A binder for this site on Sequestosome-1 has to cover exposed methionines and other nonpolar side chains while also accommodating the acidic residues and loop backbone around them. The binder here is an antibody Fv. Every structure and every statement about binding comes from computation, and nothing has been measured.

Target sequence: GPHMSLTVKAYLLGKEDAAREIRRFSFCCSPEPEAEAEAAAGPGPCERLLSRVAALFPALRPGGFQAHYRAERGDLVAFSSDEELTMAMSYVKDDIFRIYIKEK

Starting design: VH: QITLKESGPTLVKPTQTLTLTCTFSGFSMSTKGMMISWIRQPPGKALEWLASIFRSDLKVNNPSLKSRLTVTKDTSKNQVVLTMTNMDPVDTATYYCARSNTRRSLFLPFPIWGQGTLVTVSS VL: DIQMTQSPSSLSTSVGDRVTITCRASQDIFWVLAWYQQKPGKAPKLLIYAASYLRSGVASRFSGSGSGTDFTFTISSLQPEDVATYFCQQGLRFPLTFGQGTKLEIK

Numbering runs sequentially along each chain. Antibody residues are marked VH or VL, and all others belong to the target. Each trial modifies the baseline, the best design so far.

The first trial is VH Arg103Ile, in CDR-H3, where the arginine forms a salt bridge with Asp82 and a hydrogen bond to the Gly42 backbone. The change is predicted to be harmful and is dropped. Isoleucine cannot be placed reliably, but its side chain can make neither interaction, which probably explains the loss.

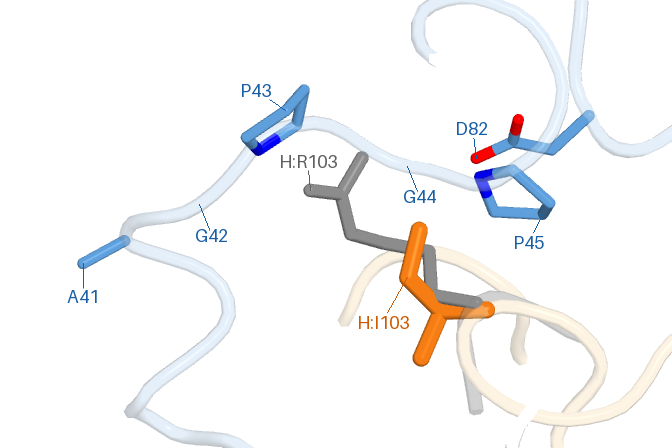
VH Arg103Ile, with the old side chain gray, the new one orange, and target residues including Gly42 and Asp82 blue. Only one of the repeated predictions is pictured each time, with dashes for its possible hydrogen bonds; the text follows the consensus of the predictions, so the two can differ.

VL Ser56Lys alters a CDR-L2 serine that has no consistent target contact. It is predicted to be harmless, and the baseline stays. Lysine finds no lasting partner either, suggesting that this position contributes little.

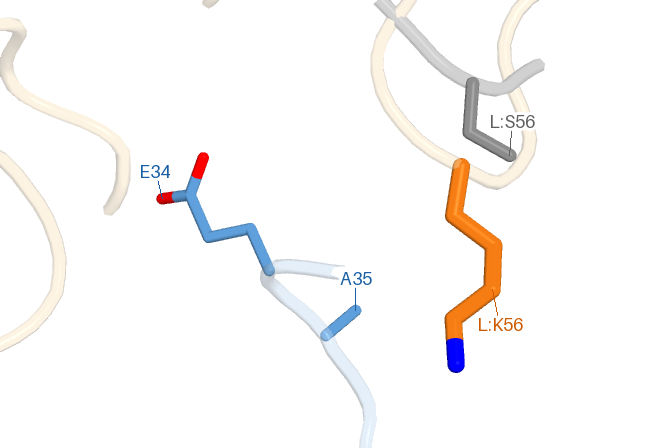
VL Ser56Lys, with Glu34 and Ala35.

Next, VH Leu106Pro is paired with VL Arg93Lys. The CDR-H3 leucine rests against Cys29, Pro45, Leu85 and Met89, while the CDR-L3 arginine hydrogen-bonds to the backbone of Ser90 and Val92. This better predicted binder becomes the baseline. Proline retains most of the packing and adds a backbone hydrogen bond to Thr86, and lysine keeps the bond to Val92. Proline may stiffen the loop in a useful shape, though either change could be responsible.

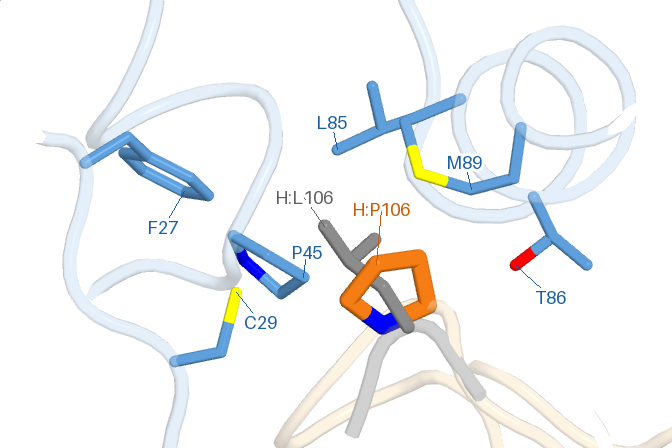
VH Leu106Pro, with Cys29, Pro45, Leu85, Thr86 and Met89.

VH Pro106Asn replaces that proline, and VL Ala50Val enlarges a CDR-L2 residue touching Met4. The pair is predicted to destabilize the complex greatly and is discarded. Asparagine lies against Pro45, Leu85 and Met89 but loses Cys29 and Thr86, while valine meets Pro31. A polar amide may suit this nonpolar patch badly, although valine could share the blame.

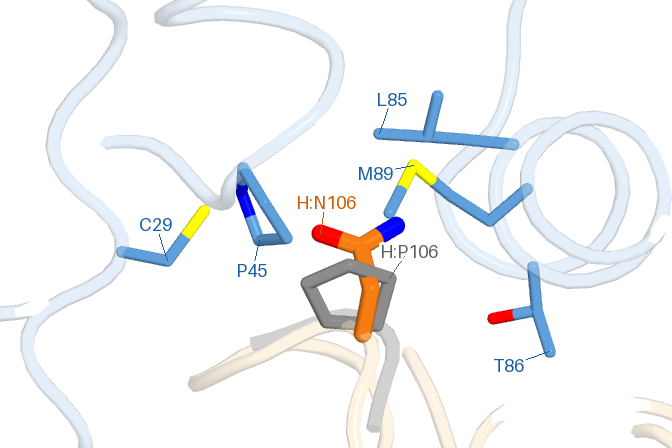
VH Pro106Asn, with Cys29, Leu85, Thr86 and Met89.

VH Thr102Val swaps a hydroxyl for a methyl on a CDR-H3 residue touching Thr86. The change is predicted to be helpful and is kept. Valine reaches Asp82 and Glu83 as well as Thr86, and VH Ser56 gains hydrogen bonds to Glu83. Even acidic residues offer carbon surfaces, and valine probably fits these better.

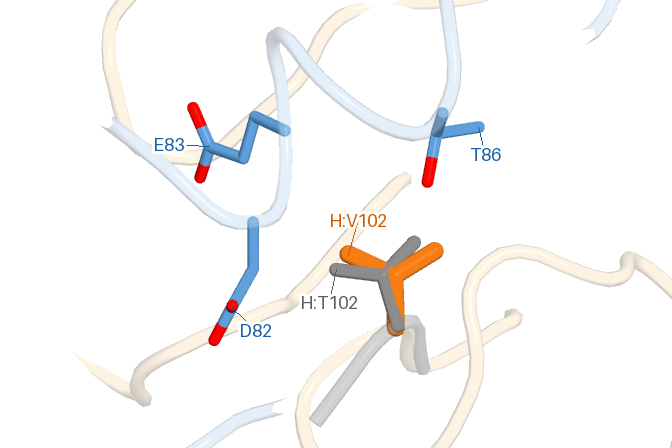
VH Thr102Val, with Asp82, Glu83 and Thr86.

The next trial combines VH Val60Ala, at a CDR-H2 contact with Met87, and VL Leu92Phe, where the CDR-L3 leucine only grazes Met89 and Ser90. Together they are predicted to stabilize the complex, and both carry forward. Alanine still touches Met87, phenylalanine reaches the target's Val92, and VH Arg104 gains a hydrogen bond to the Ala41 backbone. The ring may fill spare room, but its contribution is not isolated.

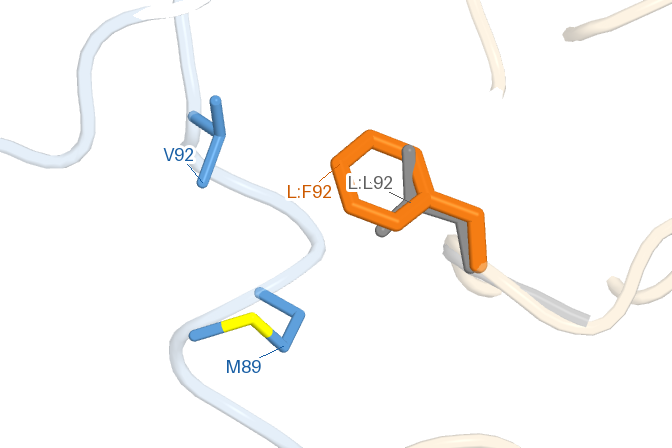
VL Leu92Phe, with the target's Met89 and Val92.

VH Arg99Lys comes with VL Ala50Gln. The CDR-H3 arginine forms a salt bridge with Glu38, and the alanine now sits against Pro31. Predicted binding is about the same, so neither is adopted. Lysine preserves the bridge and glutamine still meets Pro31, which likely accounts for the tolerance.

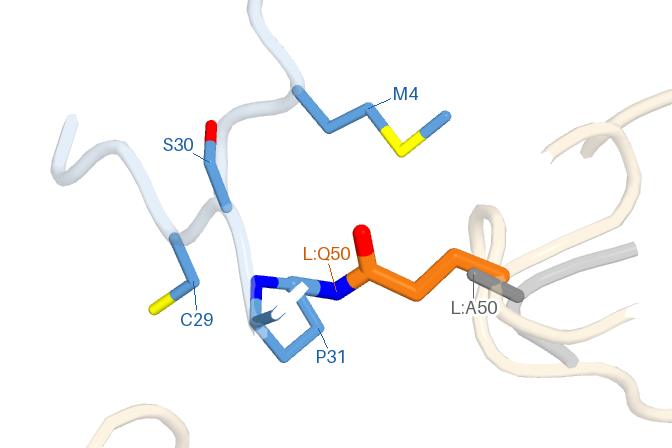
VL Ala50Gln, with Met4, Cys29, Ser30 and Pro31.

Within CDR-H2, VH Leu58His and VH Ala60Ile replace a leucine lying along Glu83 and Glu84 and the alanine beside Met87. The variant is a poorer predicted binder and is set aside. Histidine keeps Glu84 but leaves Glu83, and both new residues touch Met87, which VL Phe94 no longer reaches. Crowding around the methionine is a plausible cause.

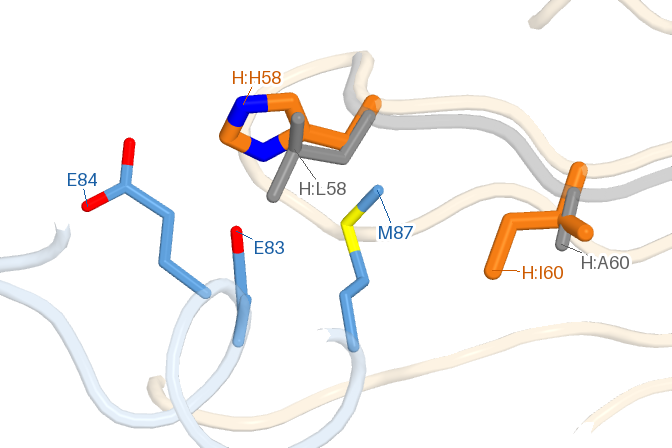
VH Leu58His and VH Ala60Ile, with Glu83, Glu84 and Met87.

VH Phe107Arg replaces a CDR-H3 ring that covers Cys29 and Met89. It is predicted to be very harmful, so phenylalanine stays. Arginine hardly reaches Met89, and neighboring VH Pro106 loses its hold on Thr86. These sulfur-containing residues probably favor an aromatic face over a charged group that is costly to remove from water.

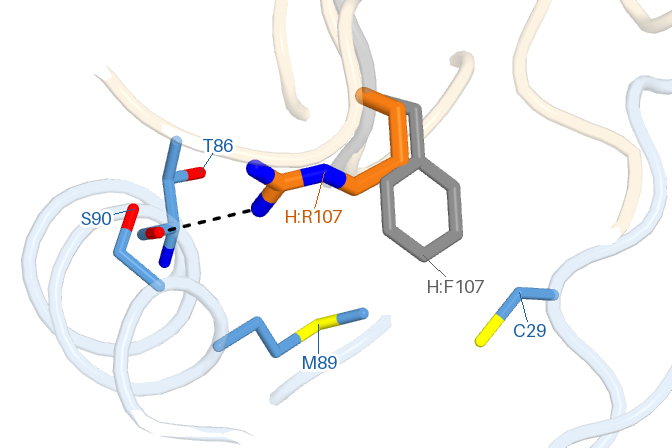
VH Phe107Arg, with Cys29, Thr86 and Met89.

VH Arg103Ile returns alongside VL Trp31Leu, replacing the partner of Asp82 and Gly42 and a CDR-L1 tryptophan against Met4 and Cys29. The combination is predicted to be harmless, leaving the baseline unchanged. Isoleucine only brushes the target, leucine touches His3 and Met4, and contacts with Glu32 and Glu34 appear elsewhere. Since the VH change alone is unfavorable in the first trial, leucine may compensate, though the baseline also differs.

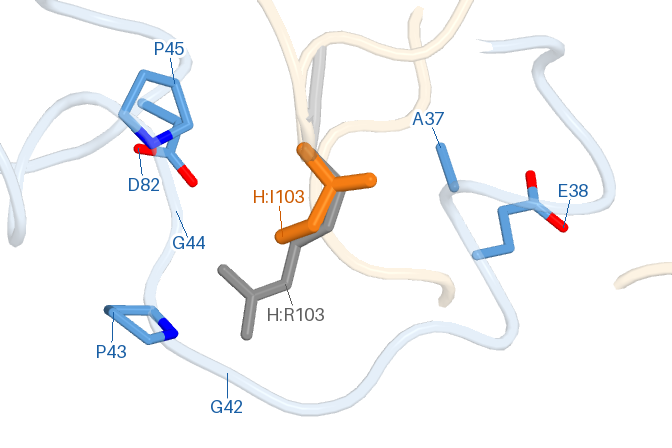
VH Arg103Ile, with Ala37, Gly42, Gly44, Pro45 and Asp82.

Another trial joins VH Phe107Arg to VL Phe30Ser, exchanging the ring on Cys29 and Met89 and a CDR-L1 ring on Leu6 and Asp95. The result is a much poorer predicted binder and is not kept. Both replacements make scant contact, VH Arg99 loses its salt bridge, and VH Pro106 loses its hydrogen bond. The arginine alone could explain this, so the cost of serine is unclear.

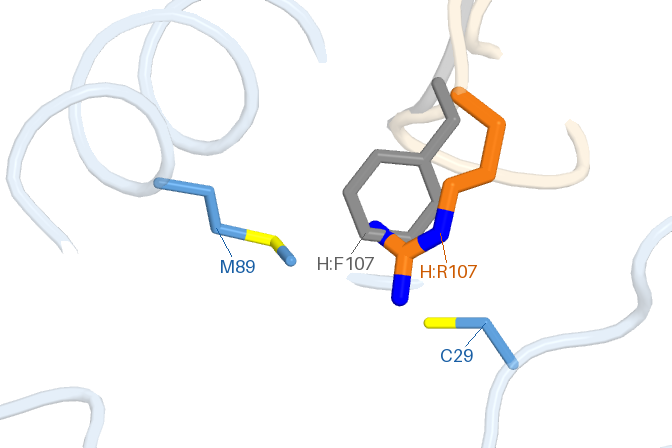
VH Phe107Arg, with Cys29 and Met89.

VL Phe94Trp enlarges a CDR-L3 residue that leans on Met87 and hydrogen-bonds through its backbone to Ser90. It is predicted to destabilize the complex and is dropped. Tryptophan keeps both contacts and adds a hydrogen bond to the Thr86 backbone, so its own contacts do not explain the result. Its bulk may shift the interface, since VH Arg104 loses Ala41 and VL Ala50 loses Pro31.

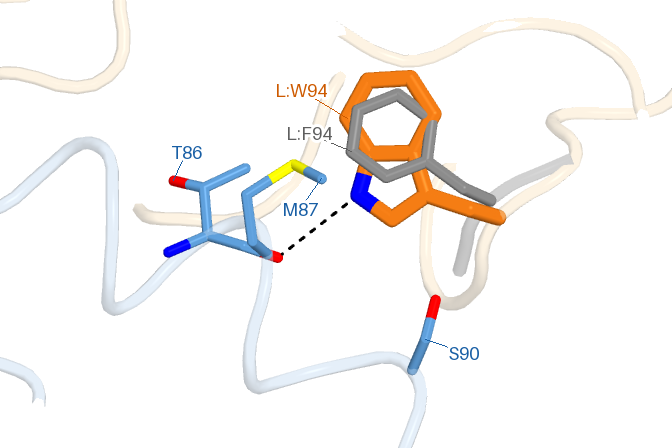
VL Phe94Trp, with Thr86, Met87 and Ser90.

In VH Arg104Trp, the original CDR-H3 residue lies along Glu32, Ala37 and Ala40 and bonds to the Ala41 backbone. The change is predicted to be harmful, and arginine remains. Tryptophan touches Glu32, Pro33 and Ala40 without that hydrogen bond. A flexible, positive side chain probably suits this acidic loop better.

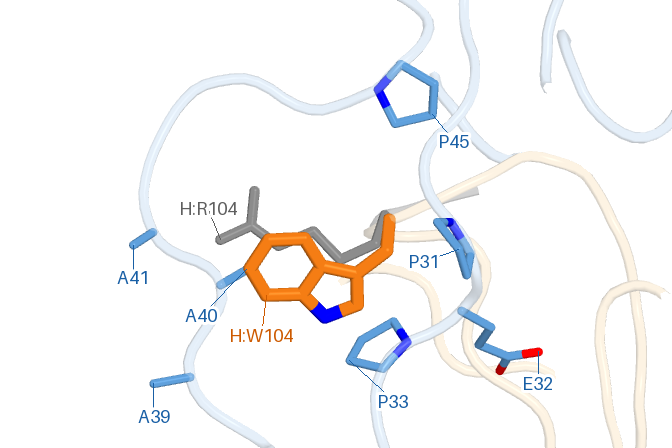
VH Arg104Trp, with Glu32, Pro33, Ala40 and Ala41.

VH Leu58Ala and VL Phe92Asn alter the leucine on Glu83 and Glu84 and the ring on the target's Val92. They are predicted to destabilize the complex strongly, and neither is retained. Both new residues merely skim the target, while VH Ser56 and VH Arg99 lose their bonds to Glu83 and Glu38. Reduced packing at either position may loosen these polar contacts.

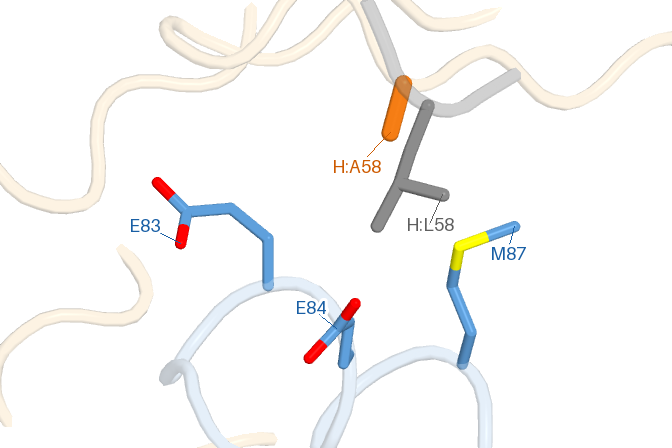
VH Leu58Ala, with Glu83, Glu84 and Met87.

VH Thr31Asn changes a CDR-H1 contact with Glu38, and VL Asp28Ser removes a negative charge beside Asp95. The pair is predicted to be harmless but brings no clear gain, so the baseline holds. Asparagine has no consistent partner, and serine scarcely meets Asp95. Relief of repulsion may offset lost packing, or both positions may matter little.

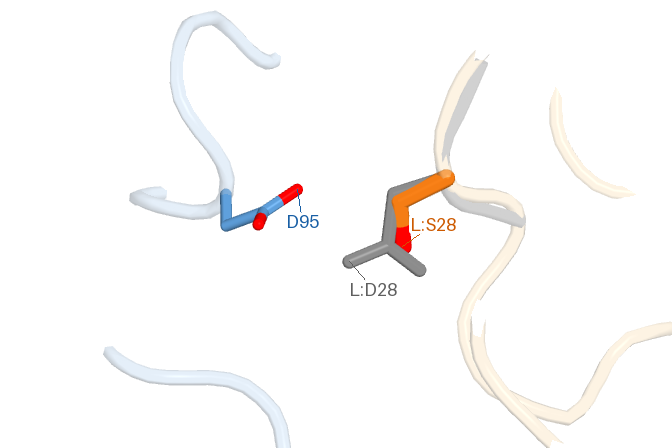
VL Asp28Ser, with Asp95.

VH Leu108Val and VL Trp31Thr shrink a CDR-H3 leucine on Thr86 and the tryptophan on Met4 and Cys29. This variant is a better predicted binder and becomes the baseline. Both smaller residues touch the target only lightly, while VL Tyr49 gains Glu32, VL Phe94 gains Thr86, and VH Arg104 loses Ala40 and Ala41. Less bulk may let neighbors settle closer, but the contacts give no clear explanation and neither change is tested alone.

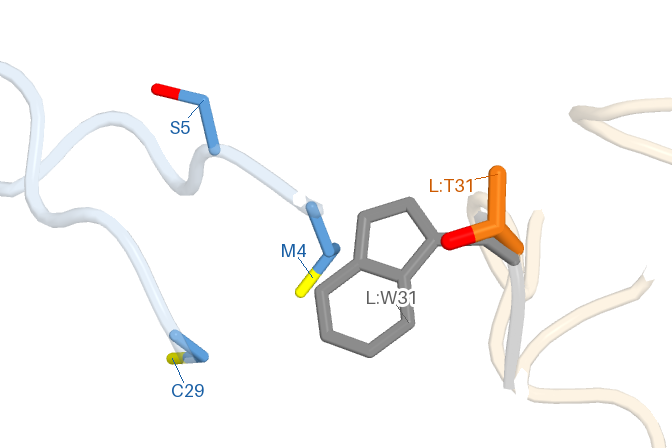
VL Trp31Thr, with Met4, Ser5 and Cys29.

That design is the best of the series and a far better predicted binder than the start. It carries Val60Ala, Thr102Val, Leu106Pro and Leu108Val in VH, and Trp31Thr, Leu92Phe and Arg93Lys in VL.

Final design: VH: QITLKESGPTLVKPTQTLTLTCTFSGFSMSTKGMMISWIRQPPGKALEWLASIFRSDLKANNPSLKSRLTVTKDTSKNQVVLTMTNMDPVDTATYYCARSNVRRSPFVPFPIWGQGTLVTVSS VL: DIQMTQSPSSLSTSVGDRVTITCRASQDIFTVLAWYQQKPGKAPKLLIYAASYLRSGVASRFSGSGSGTDFTFTISSLQPEDVATYFCQQGFKFPLTFGQGTKLEIK

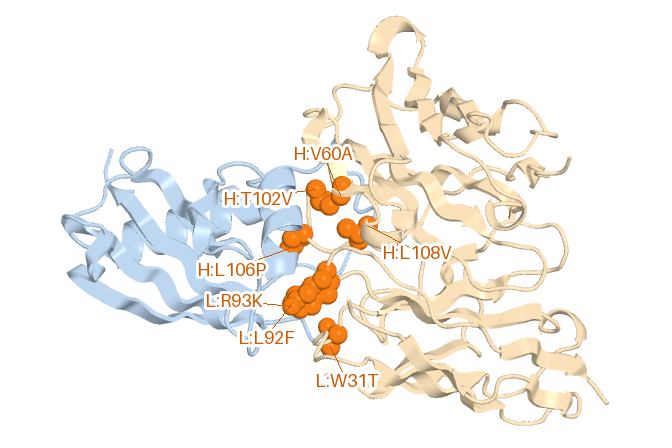
The final complex, with the target pale blue, the binder pale orange, and side chains that differ from the start as orange spheres.

The predictions favor a nonpolar center, with VH Pro106 and VH Phe107 covering the patch around Cys29 and Met89. Along the helix from Asp82 to Met87, they favor hydrophobic side chains of fitting size: VH Val102, VH Leu58, VH Ala60 and VL Phe94. VL Phe92 extends this packing to the target's Val92, though it and several others are judged only in paired changes.

Around that center, the predictions favor positive residues near the acids: arginine or lysine at VH 99, arginine at VH 104 and, depending on context, at VH 103. Smaller residues are favored jointly at VH 108 and VL 31. The changes to avoid appear to be polar or charged groups in the center, extra bulk around Met87, and trading away the packing at VH 58 and VL 92 together.